# Designing a nanobody against bacterial acyl carrier protein

Target, a bacterial acyl carrier protein: MDAQTLHDKLTGVFRAVFGSDTLTVTDATTAADVEGWDSLAQINLVVGAEEAFAVRFAVAEIRALKDVGGFKALIATKIQAAGR

Starting nanobody (numbered sequentially, not by an antibody scheme): QVQLVESGGGLVQAGGSLRLSCAASGISLRFMVMAWYRQDPGKQRALVARIYLNGKANYDDSVKGRFTISRDNAKNTVHLQMNSLKPEDTAVYYCNAYSLRDWRNYWGQGTQVTVSS

Predicted starting complex, target first:
């Protein structure tokens, strides 16, 4: 999966979770940059990304994330590790 | 296989109400953005209402305050409550689901709503 396709699909997960057709994210985007990114939204983003990309994340991996760029890198790593 | 089945359409007089239902099978609505579209003869389908995973809903301006979209993930259903109906609301209404699992849109077969004056 190329980087732009991964970014576009992850943006779709954000839009579905936060209820916005127009929400955009960048690699530098953090929870502070997105209205409503509380603990529940975080859980929904993680589970939504697991479903959308057919991957599973460890708690420690999620806790280490600082921004969307880190999340994209983690997703890419998981997809590659699955031989896809 | 994902299936969407609409029900609740029919004939109603202006000022009346209808409740449309959409039952999904083959996938959980938990990972779907759900919508209702309408189609007039000779035209493309147009969005009426959309409901997101967090329960937020968006409406076409022409139905705001009259229609309410809702979802019940436990029953795997979506509803459109249509109040204060007008003859211009006459159309075929389609349930739509956008799945995060496969990034595909799924459609029901449609249900006719006819509002007589």
């Amino acid at each position: 999966m190329d980087a732009q396709t991964l970014h576009d699909k992850l943006t779709g997960v954000f839009r579905a979770v936060f209820g916005s057709d127009t929400l955009t994210v960048t690699d530098a985007t953090t929870a502070a940059d997105v209205e409503g990114w509380d603990s529940l939204a975080q859980i929904n983003l993680v589970v939504g990304a697991e479903e959308a990309f057919a991957v599973r994340f460890a708690v420690a991996e999620i806790r280490a994330l600082k921004d969307v760029g880190g999340f994209k890198a983690l997703i890419a790593t998981k997809i590659q590790a699955a031989g896809r | 296989q994902v299936q969407l089945v609409e029900s609740g359409g029919g004939l109603v007089q202006a000022g009346g109400s209808l409740r449309l239902s959409c039952a999904a099978s083959g996938i959980s609505l938990r990972f779907m953005v759900m919508a209702w579209y309408r189609q007039d003869p000779g035209k493309q389908r147009a969005l009426v209402a959309r409901i997101y995973l967090n329960g937020k809903a968006n409406y076409d301006d022409s139905v705001k305050g009259r229609f309410t979209i809702s979802r019940d993930n436990a029953k795997n259903t979506v509803h459109l409550q249509m109040n204060s109906l007008k003859p211009e609301d006459t159309a075929v209404y389609y349930c739509n689901a956008y799945s995060l699992r496969d990034w595909r849109n799924y459609w029901g077969q449609g249900t006719q709503v006819t509002v007589s004056s």

All structures and effects on binding here are computational predictions, not measurements.

## Round 1

Problem: How does W103Y, in the binder's CDR3, affect the starting design?

Solution: Predicted binding is far weaker. W103 rests against target K9 and A52, whereas the tyrosine variant has no reliable pose. The smaller ring may cover this patch less well without adding a charge to attract K9. The starting design remains the running best.

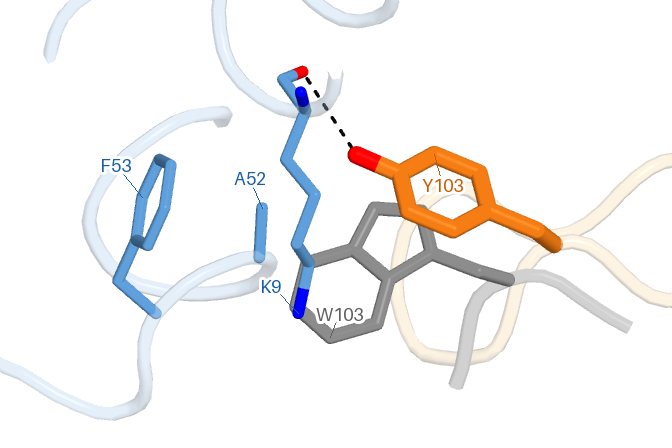
W103Y near target K9, A52 and F53, with the old side chain gray, the new one orange and target residues blue. Here and below, any dashes link polar atoms that lie close in one sampled model; the discussion ignores those that don't recur across predictions.

## Round 2

Problem: What happens with Y52K/R101N/W103L, spanning CDR2 and CDR3?

Solution: The variant ranks far lower and is dropped. Originally, Y52 touches target G19 and hydrogen-bonds to D21, R101 forms a salt bridge with target E51, and W103 meets target K9 and A52. Two rings and a charge partner go at once, leaving no dependable pose and no way to apportion blame.

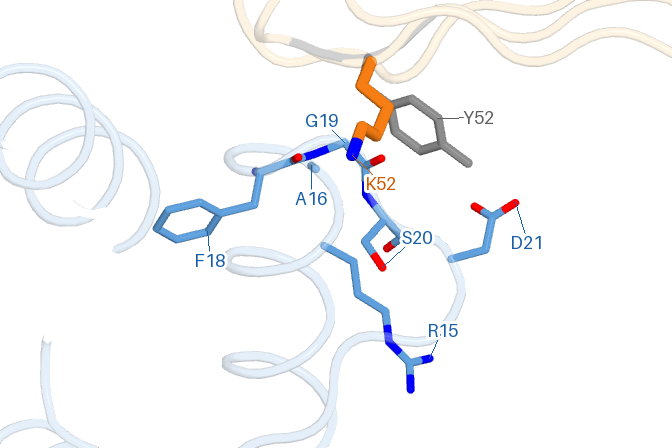
Y52K laid onto the earlier design's pose, near target G19, S20 and D21.

## Round 3

Problem: How does Y52H/L100Y/W103Q compare with the running best?

Solution: It is far inferior by the score, so the starting design stays. The substitutions shrink the rings or remove them at positions facing target D21 and K9, and enlarge L100, which lies against target A16. The variant cannot be placed with confidence, and any of the three could be responsible.

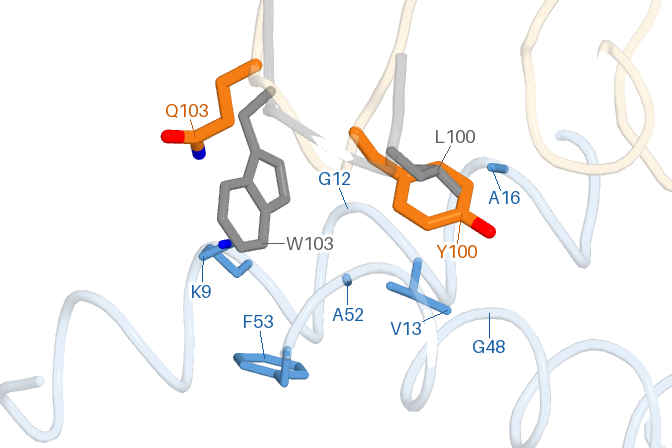
L100Y and W103Q near target K9, V13, A16 and A52.

## Round 4

Problem: What does Y52K do on its own?

Solution: The design is predicted to bind far worse and is discarded. Lysine could in principle pair with target D21, but no trustworthy pose emerges. A flexible chain is probably a poor replacement for tyrosine's flat ring over target G19, where the lack of a side chain leaves the backbone exposed.

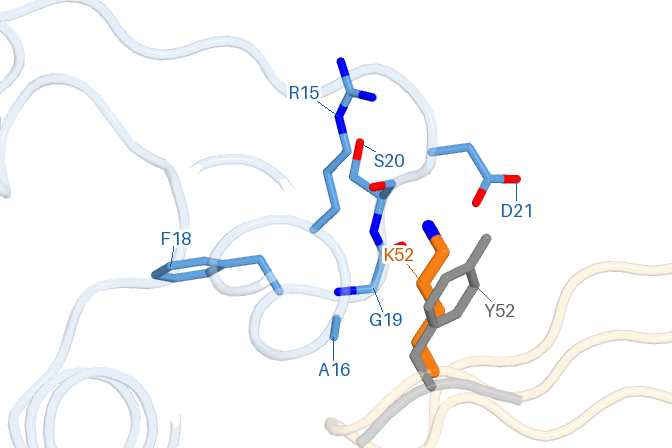
Y52K laid onto the earlier design's pose, beside target A16, G19 and D21.

## Round 5

Problem: Does the opposite charge, Y52E, behave differently?

Solution: Predicted binding is again far weaker, and Y52 stays. The ring that meets target G19 and D21 is gone, and the pose is uncertain. Glutamate may repel D21, but since both charges fare badly, losing the aromatic surface is the likelier common cause.

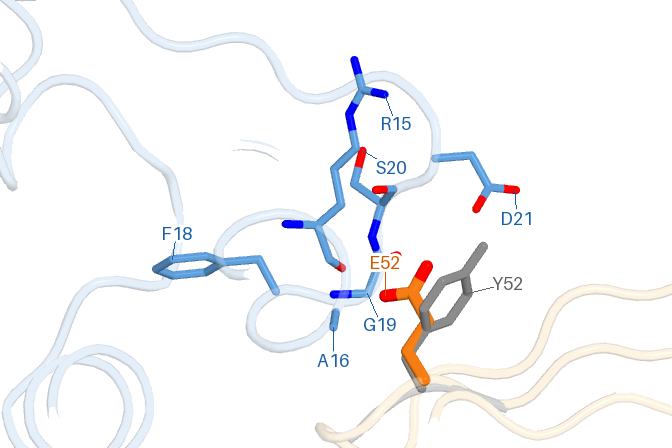
Y52E laid onto the earlier design's pose, near target G19, S20 and D21.

## Round 6

Problem: What is the effect of W103E in CDR3?

Solution: This variant ranks far higher and becomes the running best. E103 gives up tryptophan's contact with target A52, but still lies against target K9 and now forms a salt bridge with it. Binder R101 also gains a backbone hydrogen bond to K9. Pairing with the lysine's charge appears more valuable than covering it with a ring.

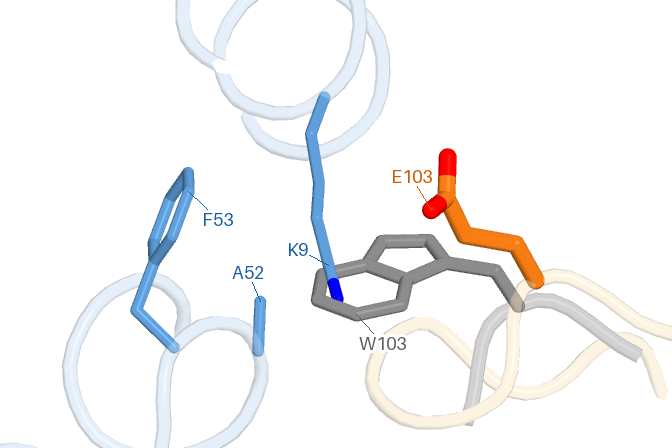
W103E beside target K9, A52 and F53.

## Round 7

Problem: With E103 in place, how does L29V/M32A/Y52W fare?

Solution: Predicted binding is stronger, and all three substitutions are carried forward. Y52 touches target A16, G19 and D21; W52 loses the hydrogen bond to D21 but extends its reach to R15 and S20. CDR1 positions 29 and 32 make no lasting target contact before or after. The broader ring is a plausible cause, though it is not tested alone.

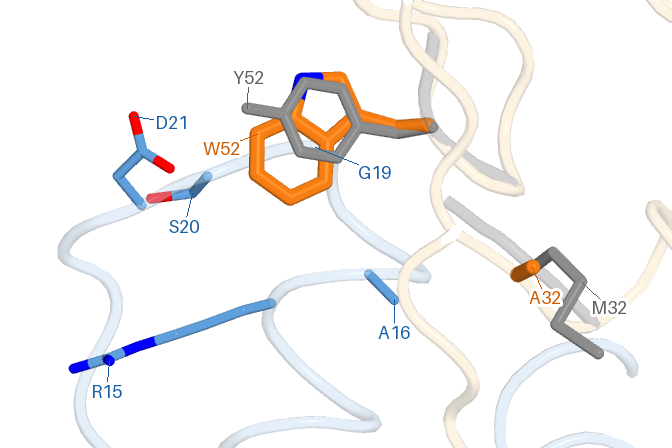
Y52W and M32A, with target R15, A16, G19, S20 and D21.

## Round 8

Problem: What follows from F31W/L100R/R101K, in CDR1 and CDR3?

Solution: The result is far inferior by the score and is set aside. W31 keeps target V47 and G48 but trades E51 for N44. R100 leaves target A16 for G12, V13, A52 and a backbone hydrogen bond to K9, while binder R30 gains a hydrogen bond to N44. K101 only grazes the target, losing arginine's E51 salt bridge and its bond to K9. The new contacts may not make up for releasing E51.

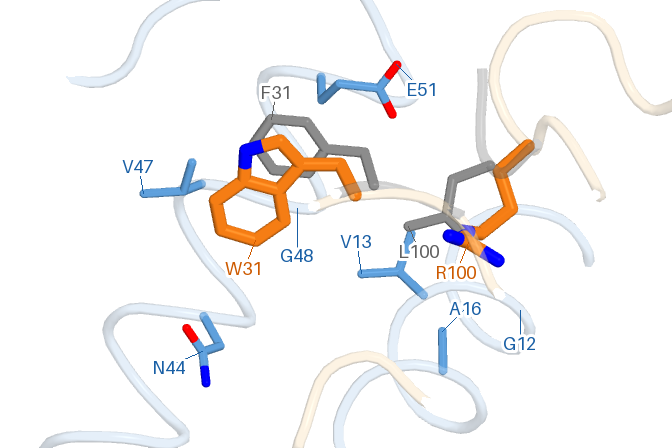
L100R and F31W near target G12, V13, A16, N44, V47 and E51.

## Round 9

Problem: Does A57T/N58D/R104L, in CDR2 and CDR3, change the prediction?

Solution: The score is essentially unchanged, and the running best stands. None of these positions holds a consistent contact with the target in either design, which probably explains why even changes of charge matter little.

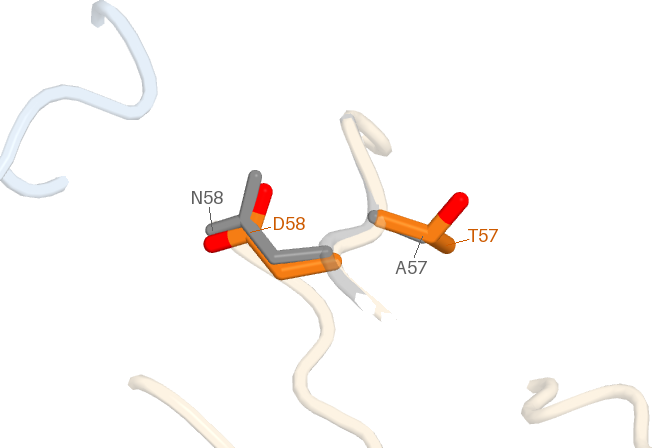
N58D and A57T, with no target residue close enough to be drawn.

## Round 10

Problem: How does the more hydrophobic R30F/V33L/K56L perform?

Solution: It is predicted to bind worse and is not kept. K56 lies against target G19 and hydrogen-bonds to its backbone; leucine cannot donate that bond and loses contact. F30 gives up arginine's faint touch on target V47, while L33 still meets A16. The binder's R50 salt bridge to D21 disappears too, as do the contacts of F31 with G48 and W52 with S20. A looser grip on the target's G19–D21 loop may explain the decline.

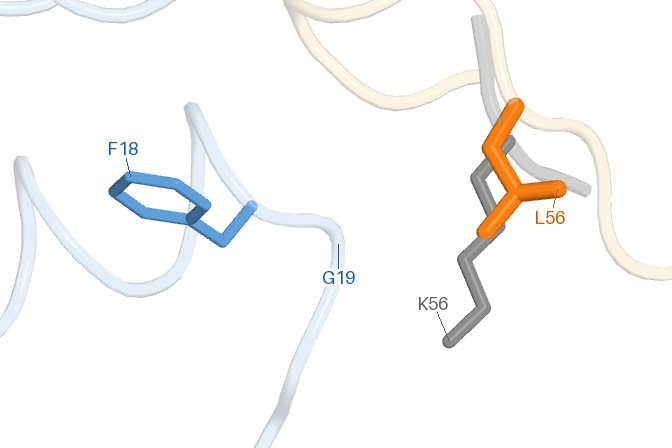
K56L beside target F18 and G19.

## Round 11

Problem: What does R104L do by itself?

Solution: The variant ranks about level with the running best, which is retained. Neither arginine nor leucine engages the target, so this position seems to contribute little despite adjoining binder E103.

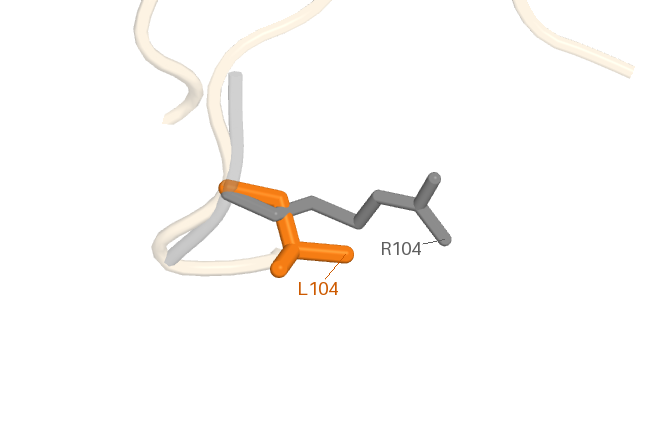
R104L, with no target residue near enough to be shown.

## Round 12

Problem: What happens when L53G removes a CDR2 side chain?

Solution: Predicted binding is far weaker, so L53 stays. The backbone-to-backbone hydrogen bond with target A16 survives, but leucine's nonpolar contacts with A16 and V17 vanish. Binder L100 picks up target V13 without rescuing the design. The backbone bond apparently needs a side chain filling the space beside it, and glycine may also loosen the loop.

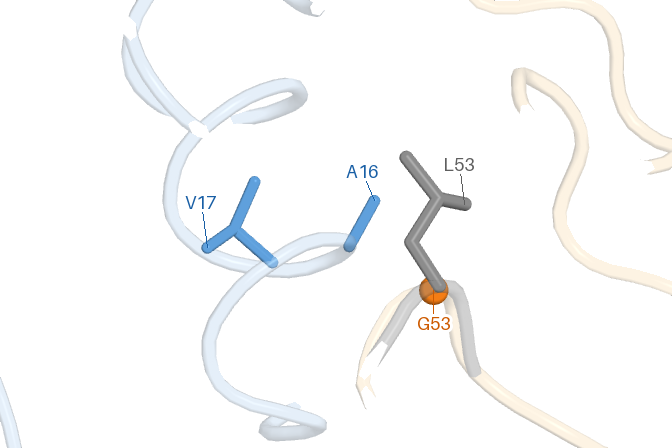
L53G next to target A16 and V17.

## Round 13

Problem: And if that side chain grows, with L53F?

Solution: The design ranks far lower and is dropped. F53 keeps the backbone bond and both contacts with target A16 and V17, and binder L100 gains V13. However, binder N54 no longer nestles against target V17 and F18. The ring may displace its neighbour, suggesting that this site needs a particular size as well as hydrophobicity.

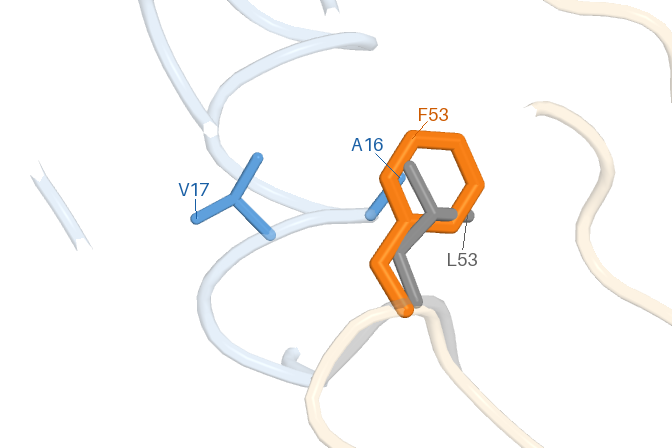
L53F next to target A16 and V17.

## Round 14

Problem: How does F31Y/R50K/L100F, with one substitution in each CDR, fare?

Solution: It is far inferior by the score, leaving the running best unchanged. Y31 retains target V47 but loses G48 and E51. K50 preserves the salt bridge to target D21, although binder W52 loses S20. F100 keeps target A16 and adds V13, A52 and a backbone hydrogen bond to K9. The reduced contact at position 31 may matter, but the causes cannot be separated.

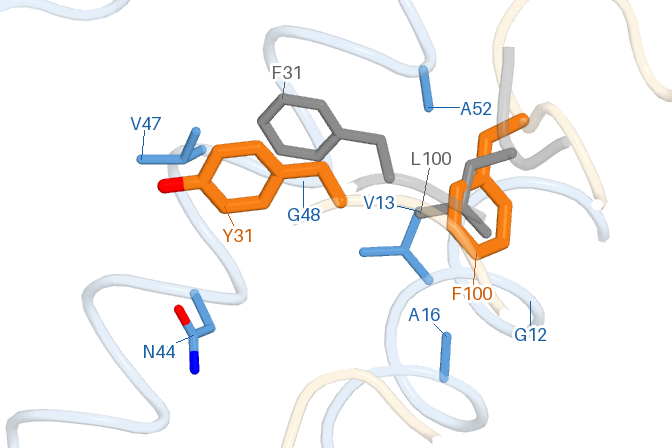
L100F and F31Y near target V13, A16, V47, G48 and A52.

## Round 15

Problem: Are the conservative substitutions R50K/L53V/R101K tolerated?

Solution: Predicted binding is weaker, and none is adopted. V53 keeps leucine's contacts with target A16 and V17, and binder L100 gains V13. Both salt bridges go, however: K50 only brushes target D21, and K101 loses E51 while keeping its backbone bond to K9. Arginine's longer reach and broad charged tip may hold these acids more reliably, though lysine does reach D21 in round 14.

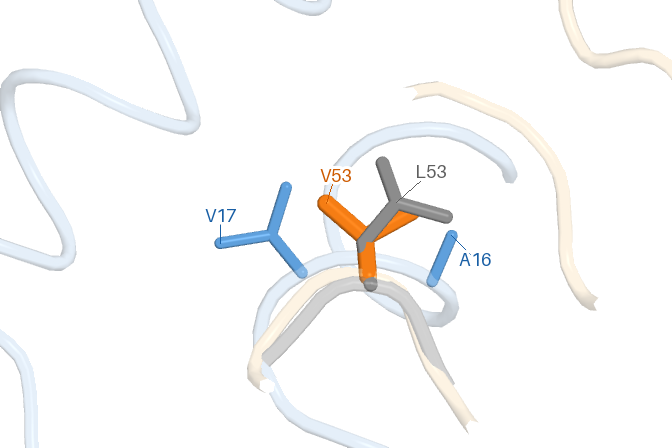
L53V beside target A16 and V17.

## Round 16

Problem: What is the effect of F31L/V33I/N105D, in CDR1 and CDR3?

Solution: The variant is superior by the score and becomes the running best. L31 keeps target V47 and E51 while releasing G48, I33 meets target A16 as valine does, and position 105 stays off the interface. Elsewhere, binder R30 gains a hydrogen bond to target N44, L100 reaches A52, and R101 reaches A54. The smaller leucine might let the loops settle against this helix, but its effect is not isolated.

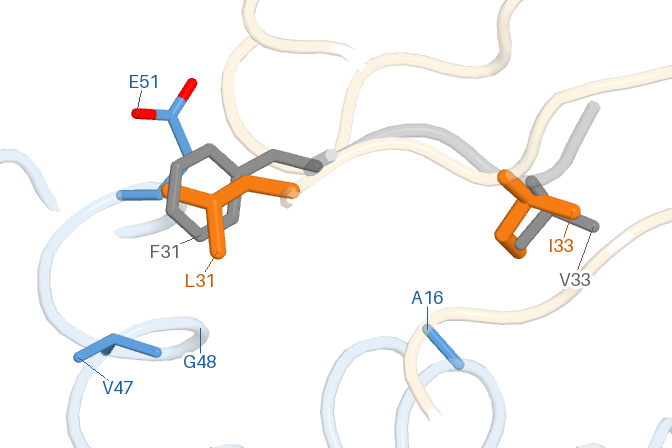
F31L and V33I near target A16, V47, G48 and E51.

## Round 17

Problem: How does L31Y/K56Q/E103D compare with the running best?

Solution: It is predicted to bind far worse and is discarded. Y31 still meets target V47 and E51, but Q56 loses the hydrogen bond to G19 and only skims the loop. D103, one carbon shorter than glutamate, loses the salt bridge to target K9. Binder L100 gains a backbone bond to K9, while R30 loses N44 and R101 loses A54. Insufficient reach at positions 56 and 103 is a plausible explanation.

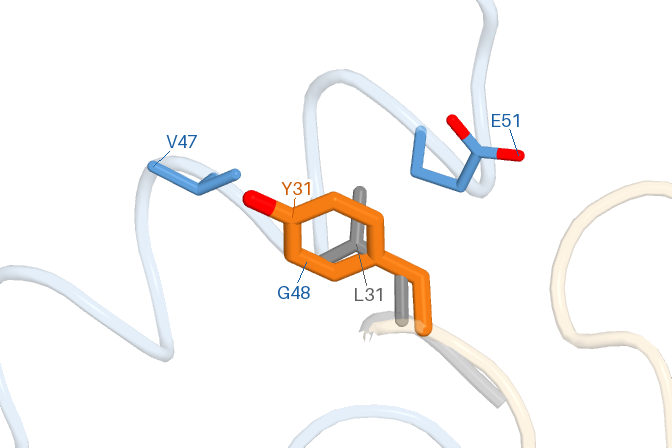
L31Y beside target V47, G48 and E51.

## Round 18

Problem: What does the reversion I33V do?

Solution: Predicted binding is about the same, and I33 is retained. Either side chain touches target A16; binder L100 gains G48 while W52 loses S20. This suggests that the improvement in round 16 comes mainly from F31L, N105D or both.

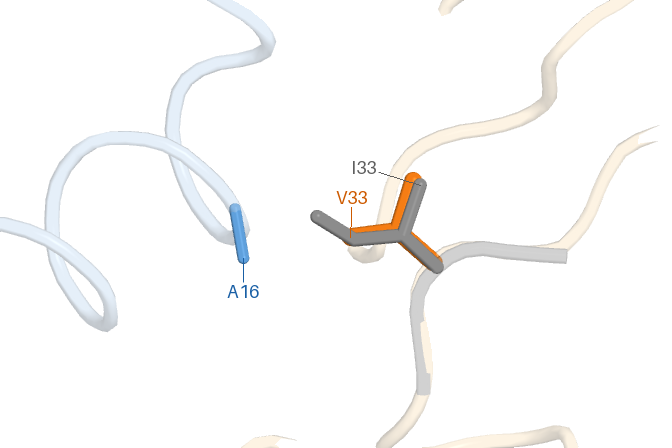
I33V beside target A16.

## The resulting design

The overall best is the round 16 design, L29V/F31L/M32A/V33I/Y52W/W103E/N105D. It ranks far higher than the starting nanobody, and its interface is predicted with confidence.

Its sequence is: QVQLVESGGGLVQAGGSLRLSCAASGISVRLAIMAWYRQDPGKQRALVARIWLNGKANYDDSVKGRFTISRDNAKNTVHLQMNSLKPEDTAVYYCNAYSLRDERDYWGQGTQVTVSS

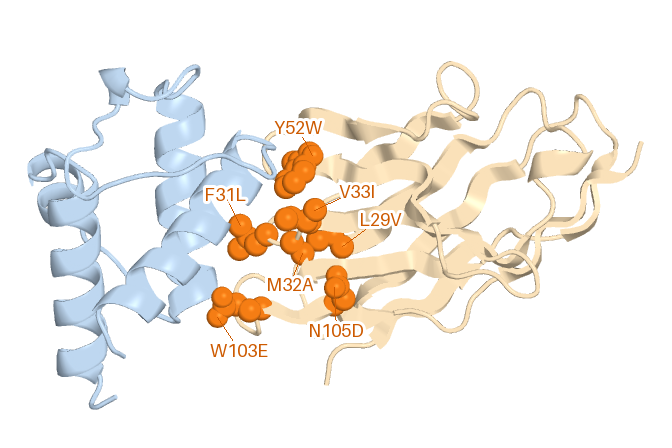
The whole final complex, with the target pale blue, the binder pale orange and side chains that differ from the start as orange spheres.

## What this target wants from a binder

The predictions favor well-placed charge partners: binder E103 for target K9, the clearest single gain, with R50 for target D21 and R101 for target E51. Variants carrying aspartate or lysine in their place rank lower, though always alongside other substitutions.

Along target R15–D21, they favor a broad aromatic ring at binder position 52 and a medium-sized aliphatic side chain, leucine, at 53. Binder N54 and K56 supply hydrogen bonds to the target backbone at V17–G19, and valine or isoleucine serves at 33 against A16. On the target's N44–A52 helix, the best design uses R30 for a hydrogen bond and leucines at 31 and 100 for nonpolar contact.

The predictions argue against a charge at binder position 52, glycine or phenylalanine at 53, and tyrosine at 103. With less certainty, they disfavor tyrosine or tryptophan at 31, larger residues at 100, and replacing K56. The substitutions tried at 57, 58 and 104, which make no lasting target contact, offer no predicted gain.